# Nanobody substitutions against a Fusobacteriota response regulator

The target was a response regulator from Fusobacteriota, possibly a single domain of the full protein. The site spanned several loops and their neighbouring helices.

Target sequence: MKKILVIDDEPTIRLLLREAITEWGYDFLEAARAQKGIDIISSEKVDLVLLDIQLPQMNGLDAIQKIREINQDVPVFMLTAFHNLKDVVSMLDVTIQDFIAKPFDIDELYEKIKKELGD

Starting nanobody (VHH): QLQLQESGPGLVKPSETLSLTCTVSGGSVSAGGYAWSWIRQPPGKGLEWIGHILGDRPPVYNPSLKNRVTISVDTSKNQFSLKLSSVTAADTAVYYCAREAFSDEGYDSRGQGTLVTVSS

In silico complex, binder last:
Amino acid sequence: MKKILVIDDEPTIRLLLREAITEWGYDFLEAARAQKGIDIISSEKVDLVLLDIQLPQMNGLDAIQKIREINQDVPVFMLTAFHNLKDVVSMLDVTIQDFIAKPFDIDELYEKIKKELGD
Amino acid sequence: QLQLQESGPGLVKPSETLSLTCTVSGGSVSAGGYAWSWIRQPPGKGLEWIGHILGDRPPVYNPSLKNRVTISVDTSKNQFSLKLSSVTAADTAVYYCAREAFSDEGYDSRGQGTLVTVSS
């Protein structure tokens, strides 16, 4: 069963995504902090990462740099409530598969994940 | 009515640090749901987002400037600040502070801007 890691410090967002991801038939992994998410990627098979930009301690733009140091292939979707950051994300010199604006539509997110994972 | 005002030196020598302060009035730099941003416009070019800060979270910076930029907040003075180190002539621009809200609009308030020239 494919595993989706959510790195977001908001418990409400993680609960919403746990319910949705489980209903879609994927395994759910979570981290409230970027470093914990990076540790999970190092120790487990992760098939897709949802990474929030606005995180405590280490923001998501710094986190994606570190993720790519240890795993160049795992698909990453970036998350943010600040829509103007789409242009900033597009300037990153690392591979990112999608940008997801908050609030997001659960059905649209599901379609993007299925496409990325080949389902 | 929310107002933002940039202040700081208008002339900075190459290799030195550009330092600007934005004073917020008619609102609070601590108000939830907003990020506080620095943007700039070099002569003859479009607007460039420098970075923003949201509450007590780490700032988010434009990756092209990340190693040289610091944004901080002083809640006691209702201000937020920009430091840009190791400046060159390419950093000459009109600098604006702004408030970002959740929306496609981006900035719901912006200062009138201050020209900073980097020159010997």

Numbering is sequential along each chain and follows no antibody scheme. All structures and changes in binding were computed, not measured.

At the start, the binder's CDR2 lay along the target loop from Ile53 to Asn59 and reached Asp9. All three CDRs met target Phe82, while framework residues Trp49 and Pro63 covered a helical patch formed by target Leu85, Val88 and Leu92. Each variant was made from, and compared with, the best design so far, called the template.

## E100A

Glu100 in CDR3 rested against target Phe82 and hydrogen-bonded to Asn84. Due to E100A, the predicted interaction was undermined. No reliable pose emerged, but alanine is short and has no polar side chain, so it probably gave up both contacts.

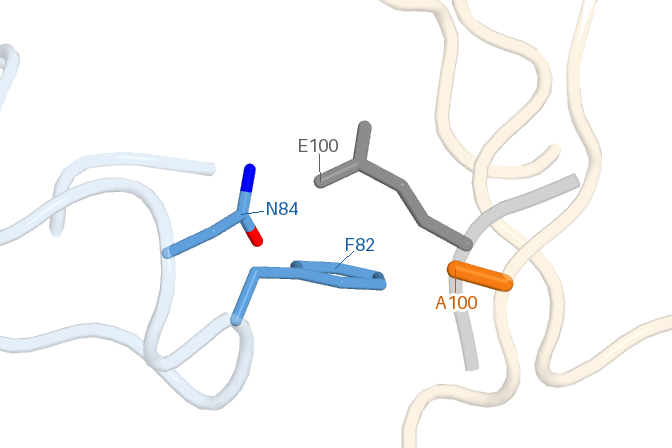
E100A laid onto the template's pose near target Phe82 and Asn84, with the old side chain gray, the new one orange and target residues blue. Dashes in these pictures mark polar contacts in a single prediction; the text counts only contacts that most of the models share.

## R57K + S103T

Arg57 in CDR2 formed a salt bridge with target Asp9 and a hydrogen bond to the Gln54 backbone, while Ser103 in CDR3 grazed target His83. In this variant, the binder's predicted hold was stronger, and it became the template.

Lys57 kept both polar interactions and also lay against target Gln54 and Leu55. Thr103 only brushed target Ala81 and His83. Lysine may have fitted the loop better while preserving the charge, although neither substitution was tested alone.

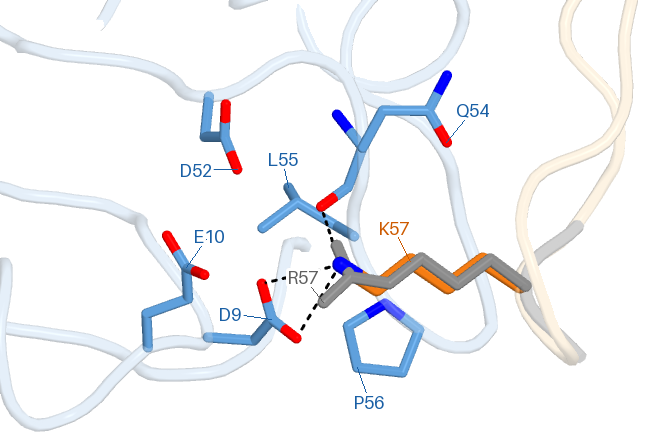
R57K among target Asp9, Gln54, Leu55 and their neighbours.

## V60F + F102Y

Val60 in CDR2 nestled against target Ile53, Asn59 and Leu61, and Phe102 in CDR3 against target Ala81 and Phe82. The pair was predicted to make the nanobody bind worse, and its placement was uncertain. Phenylalanine may have crowded the valine's niche, or the tyrosine hydroxyl may have suited a nonpolar contact poorly.

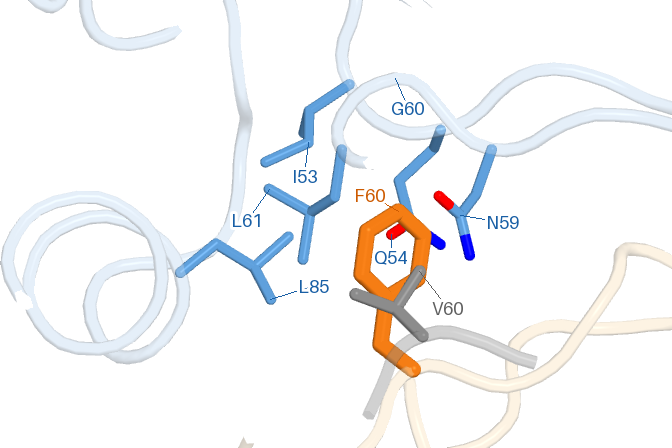
V60F with surrounding target residues, including Ile53, Asn59 and Leu61.

## K57D + E100T

The binder's Lys57 paired with target Asp9, and its Glu100 contacted target Phe82 and Asn84. Benchmarked against the template, this variant ranked far lower for predicted binding. There was no dependable structure to inspect. Aspartate would presumably be repelled by Asp9, and threonine might fall short of glutamate's partners.

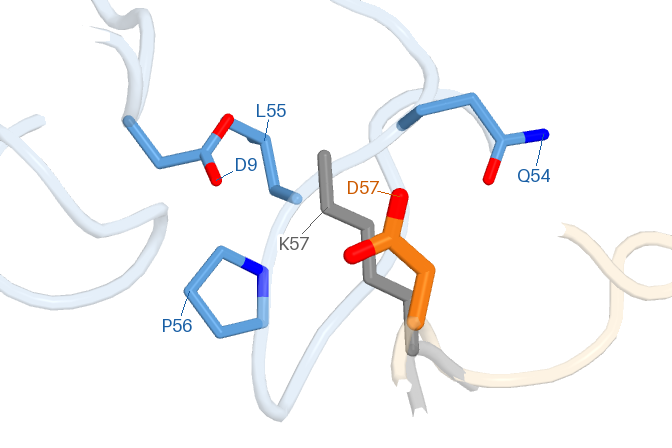
K57D laid onto the template's pose, beside target Asp9, Gln54, Leu55 and Pro56.

## P58G + G106D

Pro58 in CDR2 lay against target Pro56, Gln57 and Met58, whereas Gly106 in CDR3 just reached target Asn84. Owing to these substitutions, the modelled complex weakened greatly, leaving its geometry unclear. Glycine could have cost packing and loosened CDR2, while aspartate could have added bulk and charge where CDR3 had little room.

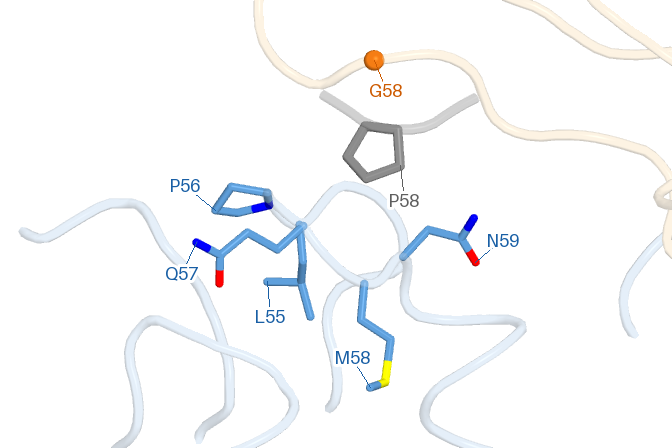
P58G against the target loop from Leu55 to Asn59.

## V60Y + A101N

The binder's Val60 sat among target Ile53, Asn59 and Leu61, and Ala101 in CDR3 skimmed target Phe82. Due to the pair, the predicted interaction was severely undermined, with no trustworthy pose. Both aromatic replacements of Val60 had now accompanied losses, suggesting limited space, although each came with a second substitution.

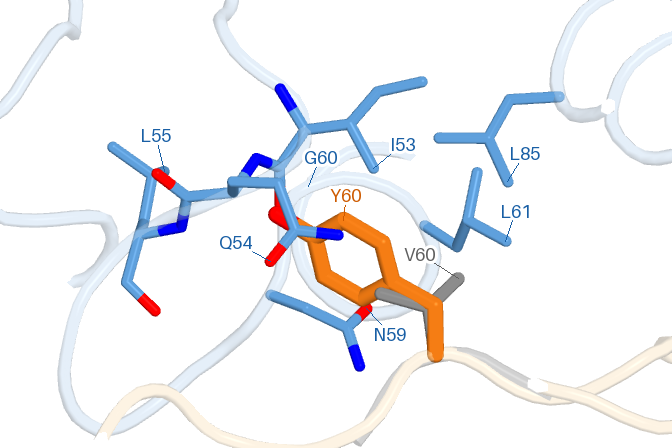
V60Y laid onto the template's pose, near target Ile53, Asn59 and Leu61.

## P58A + D104K

The binder's Pro58 contacted target Pro56 through Met58, and Asp104 in CDR3 lightly touched target His83. In this variant, the predicted hold was far stronger, and both substitutions were carried forward.

Ala58 made a backbone-to-backbone hydrogen bond with target Leu55 and fitted against Gln57, Met58 and Asn59. Lys104 found no lasting partner. Elsewhere, binder Pro63 gained contact with target Met91, and Lys57 lost its bond to the target's Gln54 backbone. Proline has no amide hydrogen to donate, so restoring one is an attractive explanation, though the charge reversal at 104 may also have contributed.

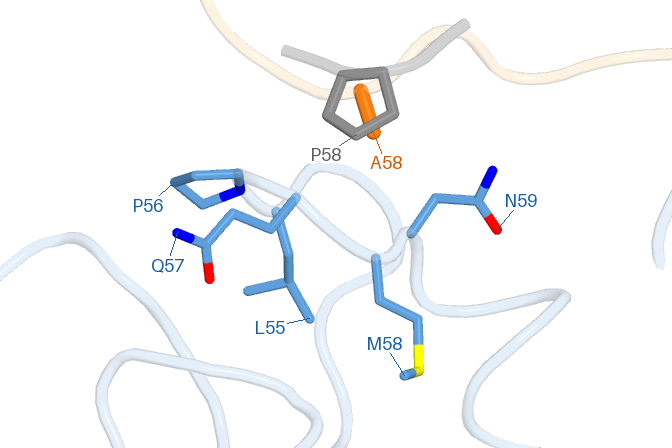
P58A alongside target Leu55, Pro56, Gln57, Met58 and Asn59.

## A58S + E105S

The binder's Ala58 was bonded through its backbone to target Leu55, and Glu105 in CDR3 leaned on target His83. Together, the substitutions were predicted to make the nanobody bind worse.

Ser58 kept alanine's contacts and added a hydrogen bond to the target's Gln57 backbone, but Ser105 made no persistent contact. Losing the His83 contact may have outweighed that bond, or the bond may not have repaid the cost of stripping water from a hydroxyl.

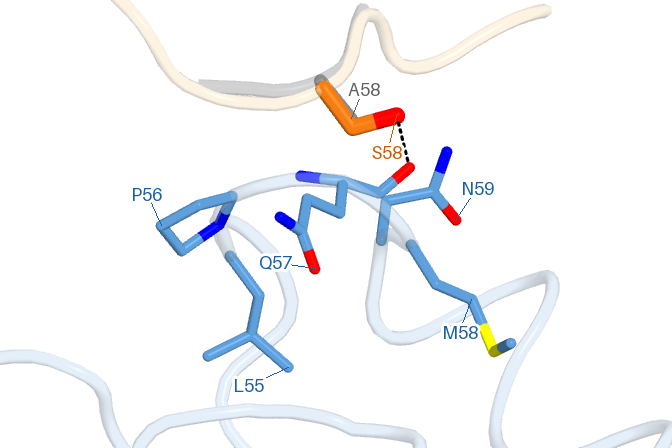
A58S beside the target segment from Leu55 to Asn59.

## E100N

The binder's Glu100 still met target Phe82 and hydrogen-bonded to Asn84. Against the template, E100N ranked far lower for predicted binding. Asn100 stayed on Phe82 but lacked the Asn84 bond, while binder Lys57 regained its bond to the target's Gln54 backbone. A shorter, neutral amide seemed unable to replace glutamate's reach or charge.

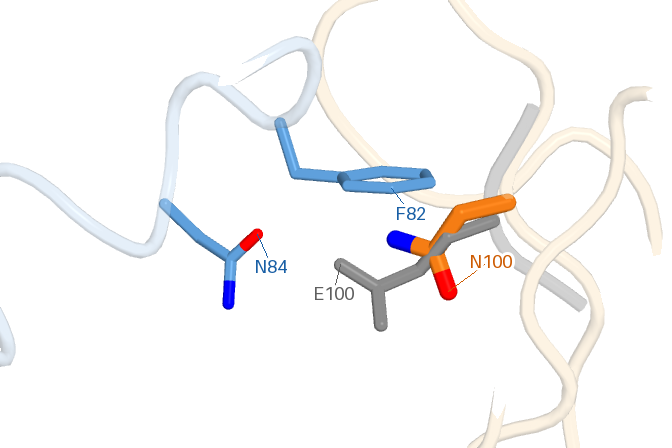
E100N with target Phe82 and Asn84.

## T103G

Thr103 in CDR3 had no consistent contact with the target in this template. Owing to T103G, the modelled complex strengthened, and the variant became the template. Gly103 formed a backbone-to-backbone hydrogen bond with target Ala81. Removing the branched side chain probably let the main chain settle closer to the target.

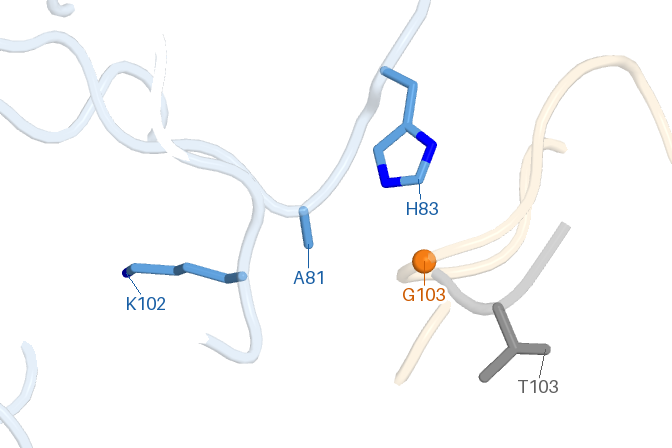
T103G near target Ala81, His83 and Lys102.

## K57R + A58L

In CDR2, Lys57 bridged to target Asp9, and Ala58 bonded to target Leu55 while lying against Gln57 through Asn59. Due to these substitutions, the predicted interaction was badly undermined, and the binder could not be placed with confidence. Arginine had paired with Asp9 in the starting design, so leucine's bulk was the likelier main problem, though both may have mattered.

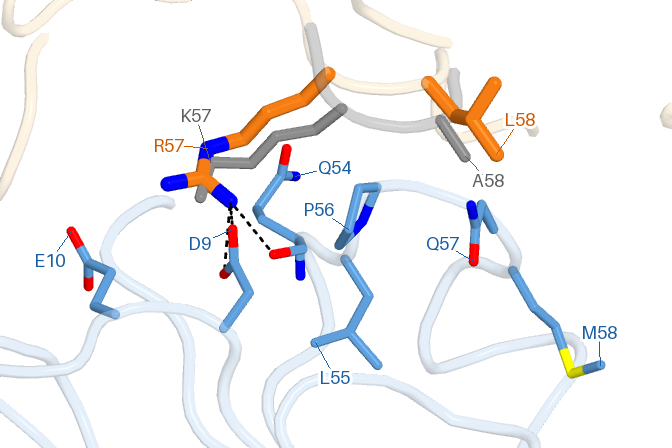
K57R + A58L with target Asp9, Glu10 and Gln54 through Met58.

## Y34R + E100Y

Tyr34 in CDR1 grazed target Phe82, and binder Glu100 lay against the same ring, by now without its Asn84 bond. In this variant, the predicted hold was far weaker. No convincing pose was obtained. Exchanging an acid for a bulky ring while adding a positive charge may have disrupted the arrangement around Phe82.

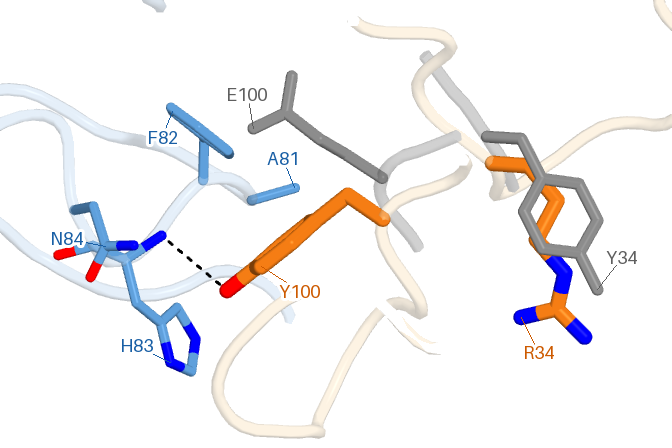
Y34R + E100Y around target Ala81 through Asn84.

## K57Y + G103I

The binder's Lys57 formed the salt bridge to target Asp9, and Gly103 the backbone bond to target Ala81. This pair was predicted to make the nanobody bind far worse.

Tyr57 hydrogen-bonded to Asp9 and pressed against it and target Gln54 through Pro56. Ile103 kept the Ala81 bond, added a backbone bond to target His83 and touched target Pro103. These ample contacts did not readily explain the loss, although a neutral hydroxyl may have been a poor substitute for a charged partner to Asp9.

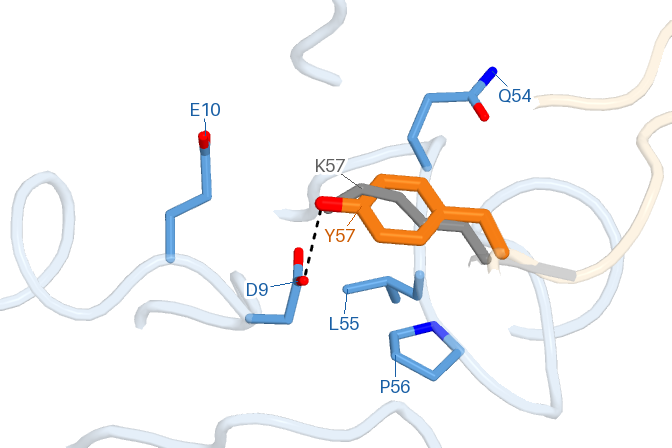
K57Y among target Asp9, Glu10, Gln54, Leu55 and Pro56.

## Y34L + Y61R

Both binder tyrosines were peripheral, with Tyr34 brushing target Phe82 and Tyr61 in CDR2 brushing target Leu61 and Val88. Benchmarked against the template, the variant ranked lower for predicted binding. The glancing contacts remained, and Arg61 also just reached target Asp62, so the interface offered no clear explanation. The rings may have supported the binder's own loops.

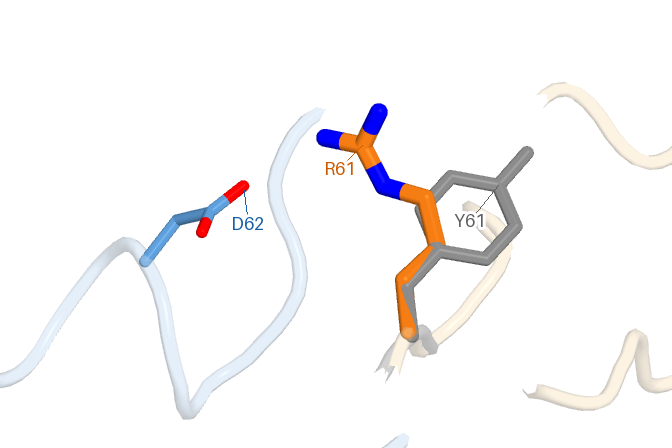
Y61R near target Asp62.

## E100I

The binder's Glu100 rested on target Phe82. Owing to E100I, the modelled complex weakened greatly. Ile100 still contacted Phe82, and binder Glu105 gained a hydrogen bond to target His83, so lost contacts did not account for the result. As with asparagine, touching the ring appeared insufficient, which pointed to glutamate's charge or shape.

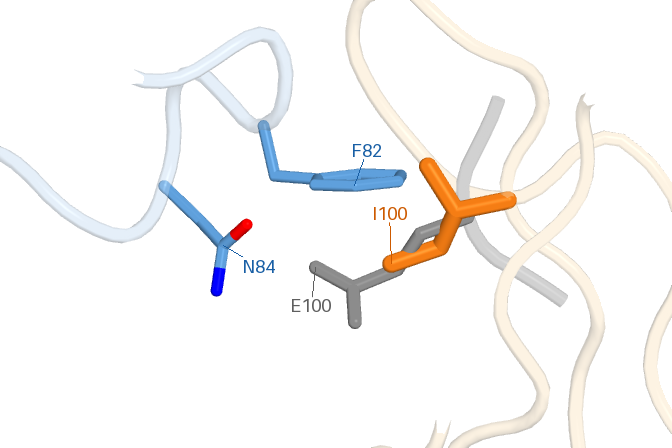
E100I beside target Phe82 and Asn84.

## A58L + A101K

The binder's Ala58 held the backbone bond to target Leu55, and Ala101 skimmed target Ala81 and Phe82. Due to the pair, the predicted interaction was heavily undermined.

Leu58 touched target Gln57 and Met58 but lost the Leu55 bond and the Asn59 contact, and binder Pro63 left target Met91. Lys101 remained marginal, while binder Glu100, Gly106 and Tyr107 gained contacts with target Asn84. Leucine probably pushed CDR2 away from the target loop, consistent with the earlier Leu58 variant, though it was never tested alone.

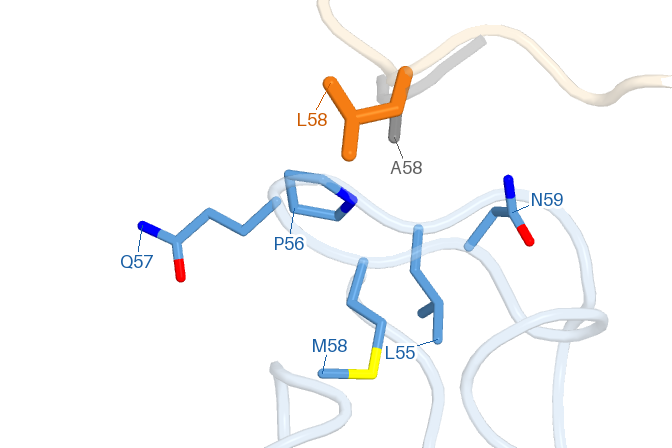
A58L against target Leu55 through Asn59.

## The final design

The best design was the T103G variant, which differed from the start by R57K + P58A + S103G + D104K and ranked far above it for predicted binding. Its interface was modelled with confidence.

Final sequence: QLQLQESGPGLVKPSETLSLTCTVSGGSVSAGGYAWSWIRQPPGKGLEWIGHILGDKAPVYNPSLKNRVTISVDTSKNQFSLKLSSVTAADTAVYYCAREAFGKEGYDSRGQGTLVTVSS

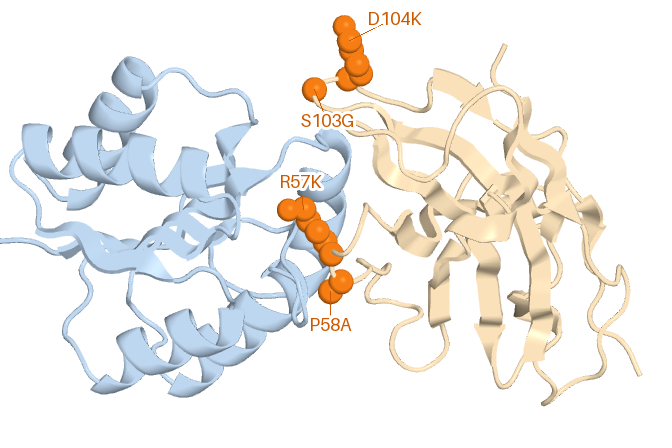
The final complex, with the target pale blue, the binder pale orange and side chains that differ from the start as orange spheres.

## What this target wants from a binder

The predictions favored a CDR2 lying close along the target loop. That meant lysine at binder position 57 opposite target Asp9, alanine at 58 with its backbone free to bond to target Leu55, and compact valine at 60. These preferences were inferred from paired substitutions.

In CDR3, single substitutions supported glutamate at 100, beside target Phe82, and glycine over threonine at 103, beside target Ala81. Binder Ala35, His52, Leu54 and Phe102 completed the packing around Phe82, while Trp49 and Pro63 covered the hydrophobic helix, though none of these was probed individually.

The predictions disfavored every tested replacement of Glu100, along with variants carrying aspartate or tyrosine at 57, glycine, serine or leucine at 58, or an aromatic ring at 60. Overall, they favored matched charge and a close backbone approach over added bulk.